The target is bacteriophage lambda head decoration protein D: MTPEFSTETYTPDRLLYSTDGIRTGEETVLGGQGVLARGTVVARDGADKLVPVDSGSGTQSVQTAVAILAADVDTSGGDVAAPLYYAGEFNEGRVSFGGTDTADTHRDAMRQRGLFLRTALPA

The starting nanobody, numbered sequentially along the chain: QVQLVESGGRLVQTGGSLRLSCAASGDTSSIYEMGWFRQAPGKEREFVAAILLLVNYAYYADSVAGRFTISRDNAKNTVALQMNSLKPEDTAIYYCAAAALEGDGNLGPYWGQGTQVTVSS

A model of the two together, with the target as the first chain:
């Protein structure tokens, strides 16, 4: 991800709710999925490559959230290594899911892994 | 309450190299991204490079990709911009920027005062 590509502004995104408890790493994102945005909640496919989490997938591992993409990744050129958040606190309105999933689909499972979805706004 | 101070800008010849540094001070514990922007006379400020500090992930404007490298410096909350193969069109004031989370959400962006880079033909 870049800051907004406007030449006049730098508008930091609000994906992170806090920096407390952030755990990070890197894994391979499956090629051929176009651009996946920072904030996409991902799961591992049958070959341990990352795809958007999708509770409706026929592949059981794809139904379980494991991380959140820390940067935009362009997969059109094939598999690509991507930075990830494995734990932390995130603004619920800034994450996205595969299929027709929502935060409610994954909230409990994500919490058990240490991925905490917070409703926005800090007072 | 983050203050940013750039250093390293100077006059260099076309084809030369230069390393800029940006040091953050104040309430720096929640900085998660730092980057560089530049502004040439009569032009709008434009993005140059940024690094997501928590994942150590750098990204660049197309105009500088392959020539410039942003990295964390050895000093805490310091980033550097190594600029190689400099061209006259790289002449600009270079500004450091940072994003920080303080308490309850994104704060910023924070900006430095700028450092002048001049590339002579």

All structures and binding changes here are computed predictions, not measurements.

## Trial 1: Y57L/Y59N/D104G

Predicted affinity after Y57L/Y59N/D104G falls sharply against the starting design, our reference. In the binder's CDR2, Y57 rests on target A71 and P83, and Y59 on the target's first three residues, while D104 in CDR3 meets target P122. The variant has no reliable binding pose. Losing two aromatic rings may be responsible, but the three mutations cannot be separated.

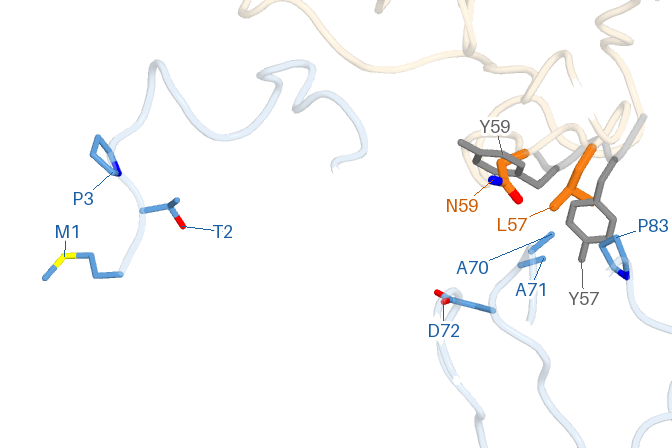
Y57L/Y59N near target P3, A71 and P83, with old side chains gray, new ones orange and target residues blue. Here and below, any dashes link polar atoms that lie close in one sampled model; the discussion ignores those that don't recur across predictions.

## Trial 2: L52R/G105D/N106D

The L52R/G105D/N106D variant shows far poorer predicted binding and cannot be placed with confidence. Binder L52 grazes target R38, A70 and A71, so an arginine there could be repelled by R38. Binder G105 and N106 lie by target R14, yet offering it two acids does not rescue the design.

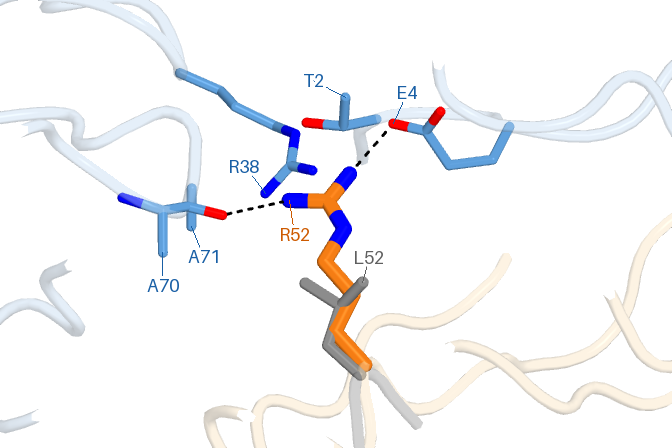
L52R near target R38, A70 and A71.

## Trial 3: N106D/P109K

In the N106D/P109K variant, the modelled interaction is greatly weakened, with no dependable pose. In CDR3, binder N106 leans on target R14 and P109 on target Y10. Proline stiffens a loop and fits well against aromatic rings, and a flexible lysine may give up both advantages.

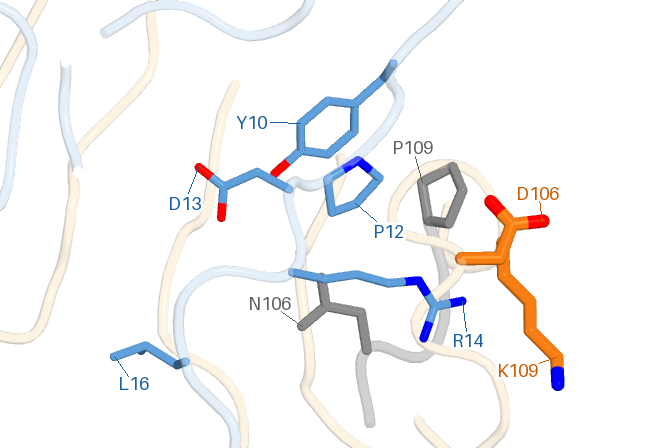
N106D/P109K overlaid on the reference pose, near target Y10 and R14.

## Trial 4: N106L/P109K

Carrying N106L/P109K, the computed complex appears far less stable than the reference, and its geometry is uncertain. A hydrophobic residue beside target R14 fares much like the acid. That casts suspicion on the shared P109K, although both variants also lose binder N106.

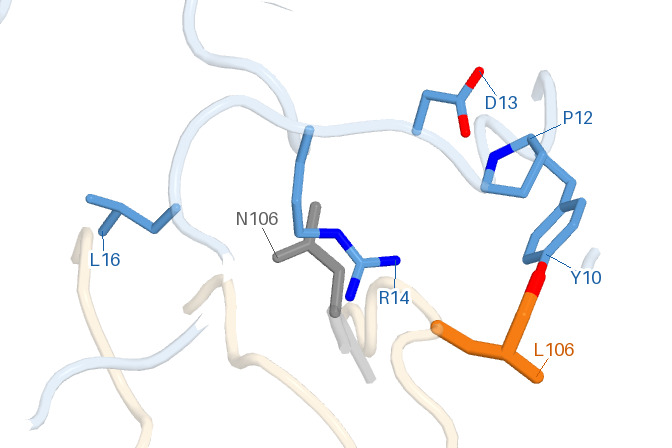
N106L near target D13, R14 and L16.

## Trial 5: Y32D/G105D

Expected affinity drops steeply with Y32D/G105D, and no convincing pose remains. Binder Y32, in CDR1, covers target L16 and hydrogen-bonds to the backbone of target D13. Aspartate would put a negative charge beside a leucine and another acid, plausibly a poor match for both.

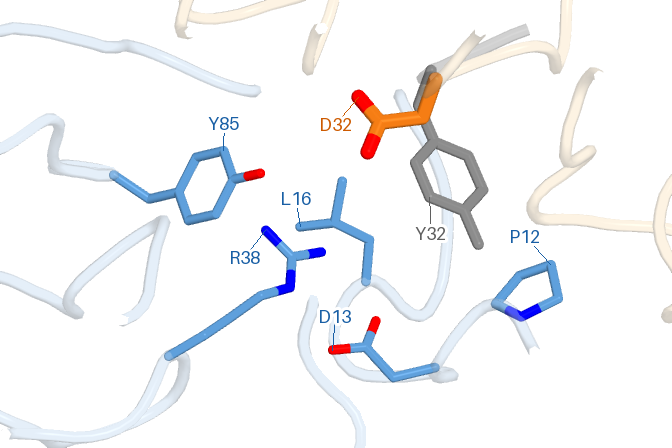
Y32D near target D13 and L16.

## Trial 6: L52P/Y59F/N106Q

The L52P/Y59F/N106Q variant shows much poorer computed binding, with no trustworthy placement. Two mutations are chemically mild: Y59F keeps the ring that meets the target's N-terminus, and N106Q lengthens the amide beside target R14. Proline, which could distort the CDR2 backbone, is the likelier suspect.

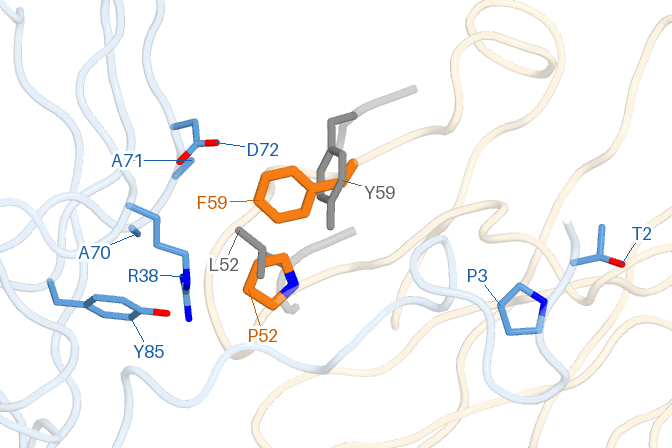
L52P/Y59F near target T2, P3, R38 and A71.

## Trial 7: S30N/L52E/N106D

In the S30N/L52E/N106D variant, the predicted interaction is severely weakened. Binder S30 only brushes target T19, while the new acids could in principle pair with target R38 and R14. No credible pose emerges to support that, a reminder that a nearby opposite charge does not guarantee a salt bridge.

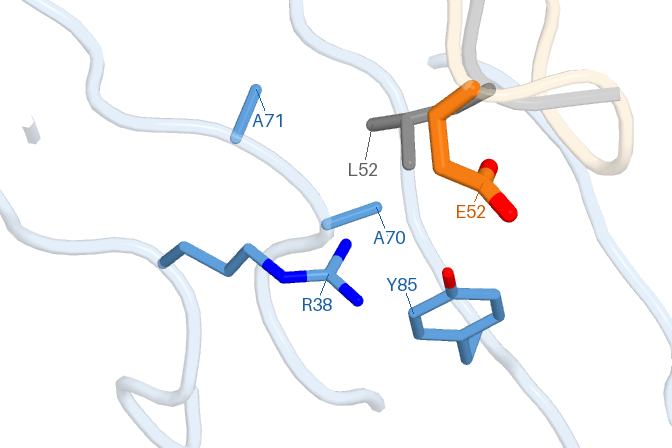
L52E near target R38, A70 and A71.

## Trial 8: Y57G/Y59L/G105N

With Y57G/Y59L/G105N, the modelled complex appears much less stable and has no clear arrangement. Glycine removes the side chain lying on target A71 and P83, and may loosen CDR2. As in trial 1, both tyrosines go together, this time alongside a mutation near target R14.

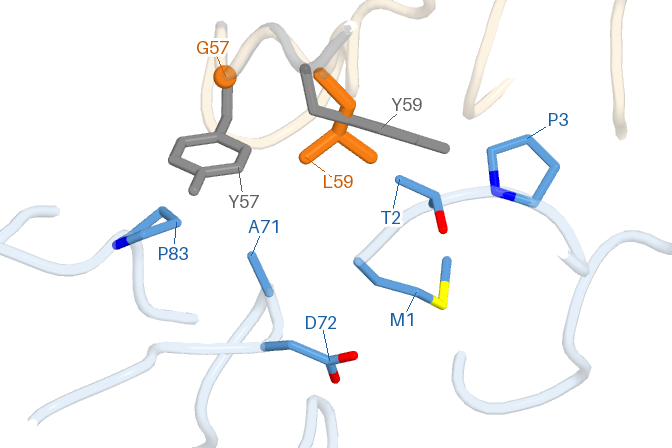
Y57G/Y59L overlaid on the reference pose, near target P3, A71 and P83.

## Trial 9: Y57N/A97V/G105P

Predicted affinity decreases greatly following Y57N/A97V/G105P, leaving the pose unresolved. Each mutation carries a risk. Asparagine removes the ring against target P83, valine may crowd target Y10 where binder A97 sits, and proline restricts a flexible point in CDR3.

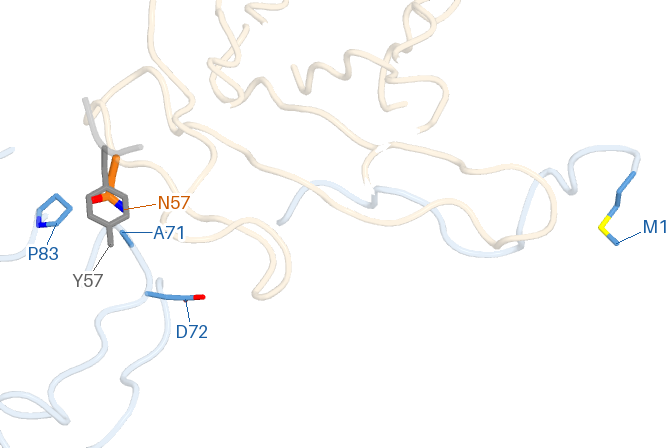
Y57N near target A71 and P83.

## Trial 10: V55I/Y59W

The V55I/Y59W variant shows far poorer expected binding and does not dock convincingly. Binder V55, in CDR2, nestles among target T24, A70, P83 and Y85. Both mutations add bulk while keeping similar chemistry, so crowding, either here or at the target's N-terminus, is a reasonable guess.

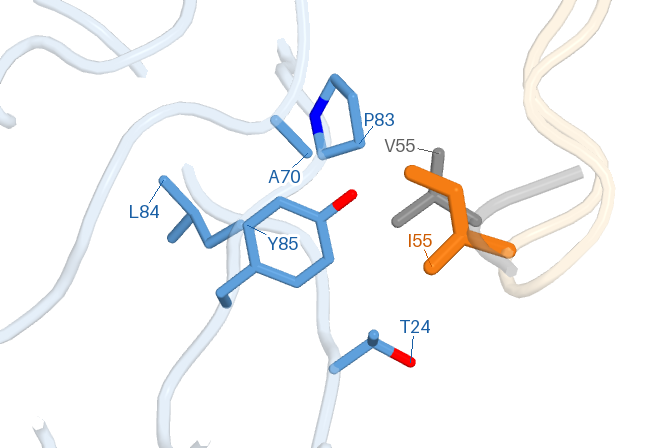
V55I among target T24, A70, P83 and Y85.

## Trial 11: Y32F/L101V

In the Y32F/L101V variant, the predicted interaction is strengthened. Binder F32 stays on target L16 but loses the hydrogen bond to the target D13 backbone. In CDR3, V101 keeps leucine's contacts with target L16 and S18 and adds Y17. The shorter side chain may let this target loop settle closer, and the hydroxyl may not have repaid the cost of shedding water. Both mutations carry forward into the new reference.

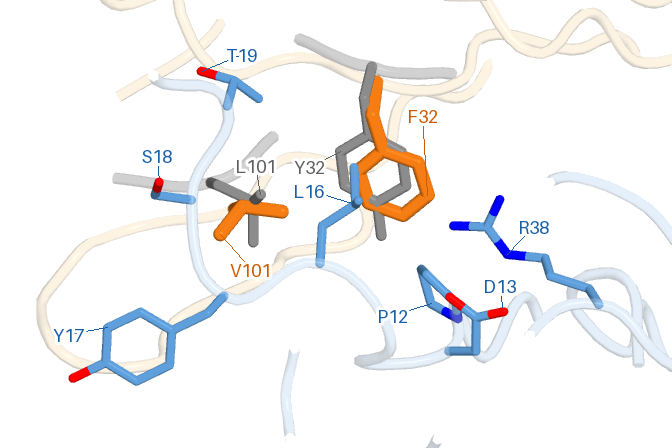
Y32F/L101V near target D13, L16, Y17 and S18.

## Trial 12: F32L/N106D

Carrying F32L/N106D, the computed complex appears less stable than the new reference. Binder L32 still reaches target L16, and position 106 has no lasting contact before or after. Binder V101, however, loses target Y17 and S18. Perhaps the ring at 32 helps seat CDR3, though the aspartate could also shift that loop.

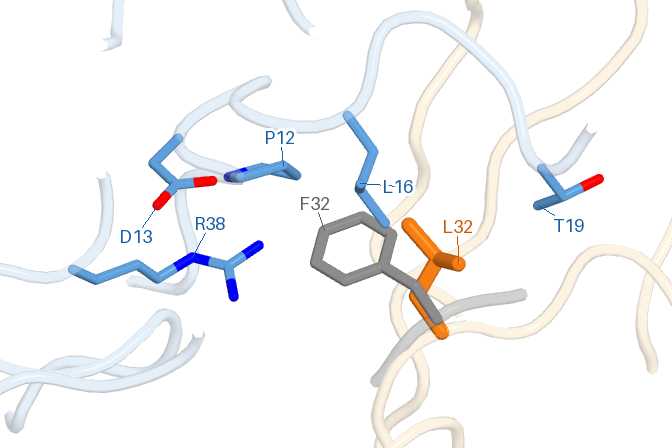
F32L near target P12, D13 and L16.

## Trial 13: F32Y/L52I/Y59T

Modelled affinity falls a long way with F32Y/L52I/Y59T. Binder Y32 regains its hydrogen bond to the target D13 backbone, and I52 keeps leucine's contact with target A71. T59 loses the tyrosine's contact with target F5. That loss may contribute, and the restored hydrogen bond is not enough to save the combination.

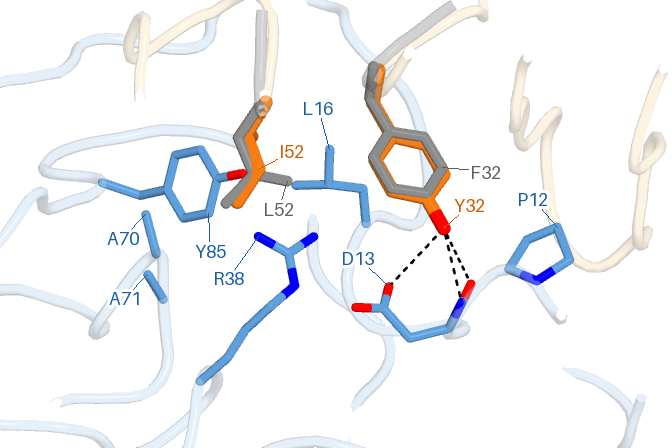
F32Y/L52I near target D13, L16 and A71.

## Trial 14: L52P/L107V

The L52P/L107V variant shows much poorer predicted binding, without a reliable pose. In the reference, binder L52 rests on target A71, while L107 in CDR3 has no consistent partner. As in trial 6, proline may be deforming CDR2, but again it is not tested alone.

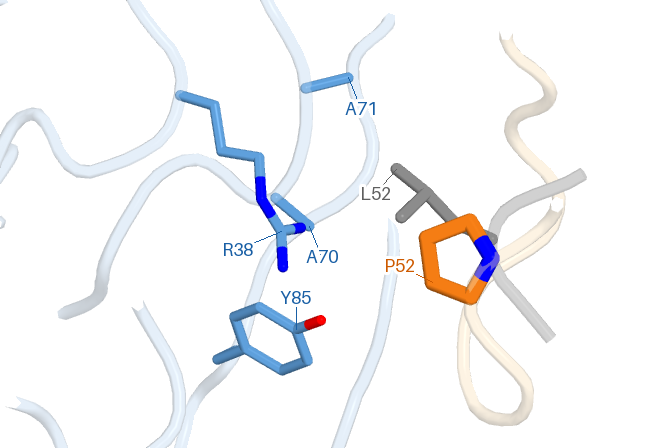
L52P near target R38, A70 and A71.

## Trial 15: S30G/A98P/D104T

In the S30G/A98P/D104T variant, the computed interaction is greatly weakened and the placement doubtful. The contacts explain little: binder S30 and A98 only skim target T19 and Y10, respectively, and D104 now makes no regular contact. Proline might disturb the neighboring binder residues A97 and A99, which face target Y10.

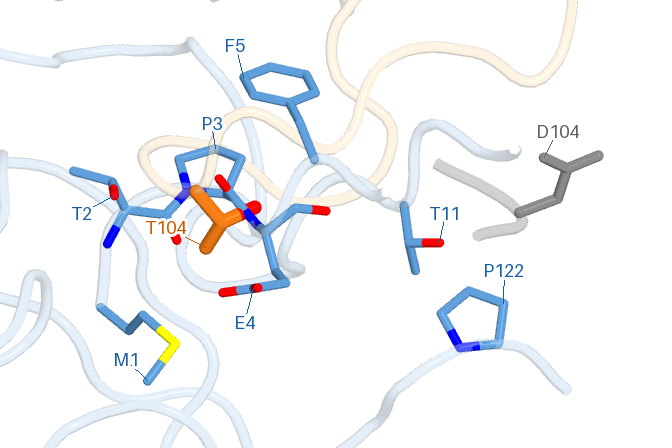
D104T overlaid on the reference pose, with target F5, T11 and P122.

## Trial 16: L54R/A99G

With L54R/A99G, the modelled complex appears far less stable, and no clear pose survives. Binder L54, in CDR2, lies against target T19, and A99 against target Y10 and P12. Arginine brings charge to a hydrophobic position, and glycine removes a packing methyl group. Either could be costly.

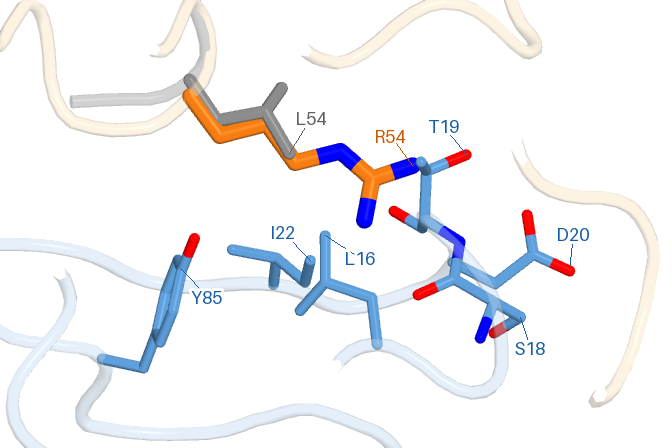
L54R overlaid on the reference pose, near target T19, D20 and I22.

## Trial 17: A99D/G103I/G105E

Expected affinity decreases following A99D/G103I/G105E. Binder D99 keeps target Y10 and P12 and gains a salt bridge to target R14, while I103 and E105 merely graze the target's C-terminus. Elsewhere, binder E44, L52 and V101 lose their packing against target E8, A71 and Y17, respectively. The new charge pair may come at the price of a poorer overall fit.

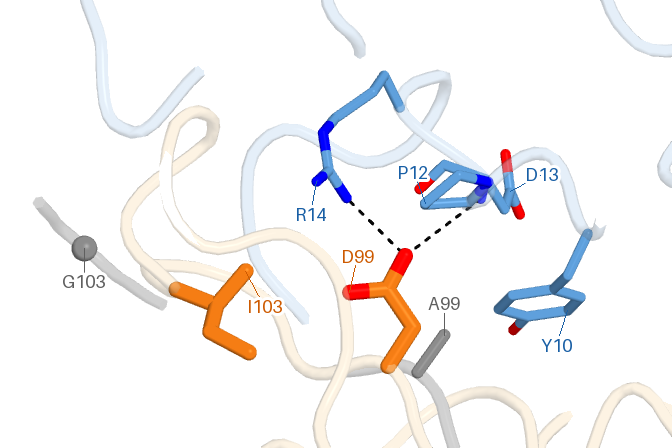
A99D/G103I with target Y10, P12 and R14.

## Trial 18: S30G/L54Y/G103H

The S30G/L54Y/G103H variant shows better predicted binding. Binder Y54 keeps the contact with target T19, extends to I22 and makes a backbone hydrogen bond to T24. Binder G30 only brushes T19, as serine did, but its neighbor S29 gains a backbone hydrogen bond to that residue. Position 103 still lacks a steady contact, and binder L52 and V101 lose target A71 and Y17. The larger ring and a more pliable CDR1 may both help. All three mutations are kept.

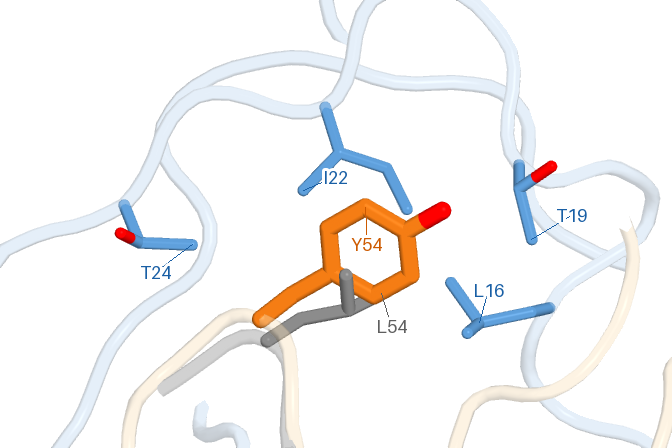
L54Y near target T19, I22 and T24.

## What the target wants

The best design carries S30G/Y32F/L54Y/L101V/G103H: QVQLVESGGRLVQTGGSLRLSCAASGDTSGIFEMGWFRQAPGKEREFVAAILLYVNYAYYADSVAGRFTISRDNAKNTVALQMNSLKPEDTAIYYCAAAAVEHDGNLGPYWGQGTQVTVSS

It is predicted to bind far better than the start, with moderate confidence in the modelled interface.

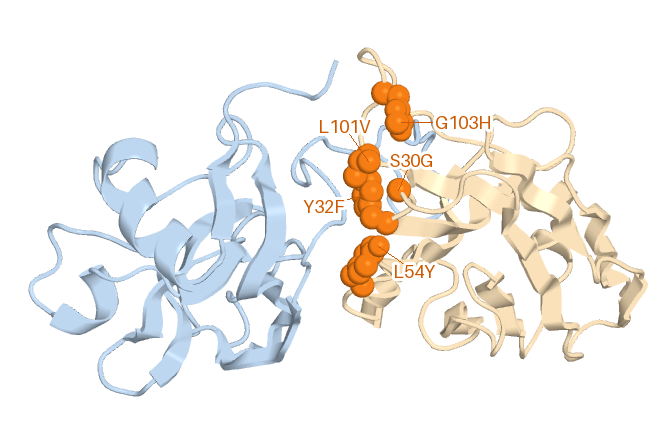
The final complex, with the target pale blue, the binder pale orange and side chains that differ from the start as orange spheres.

The predictions favor a largely nonpolar interface edged with hydrogen bonds. Since no mutation is tested alone, preferences at individual positions are inferences.

Target Y10 is the hub, surrounded by binder E33, F37, A97, A99, P109 and W111, with E33 also hydrogen-bonding to it. The favored designs keep the small alanines, the proline and the framework aromatics. Against target L16 and S18, they pair phenylalanine at binder position 32 with a compact valine at 101.

In CDR2, the models favor tyrosine at 54 for target T19 and I22, valine at 55 among target T24, A70, P83 and Y85, and tyrosine at 57 over target A71 and P83. Binder L52, Y59, G105 and N106 look best left alone, since every variant changing them fares worse.

The predictions argue against new prolines in CDR2 or CDR3, removing interface aromatics, and adding acids simply because target R14 or R38 is nearby.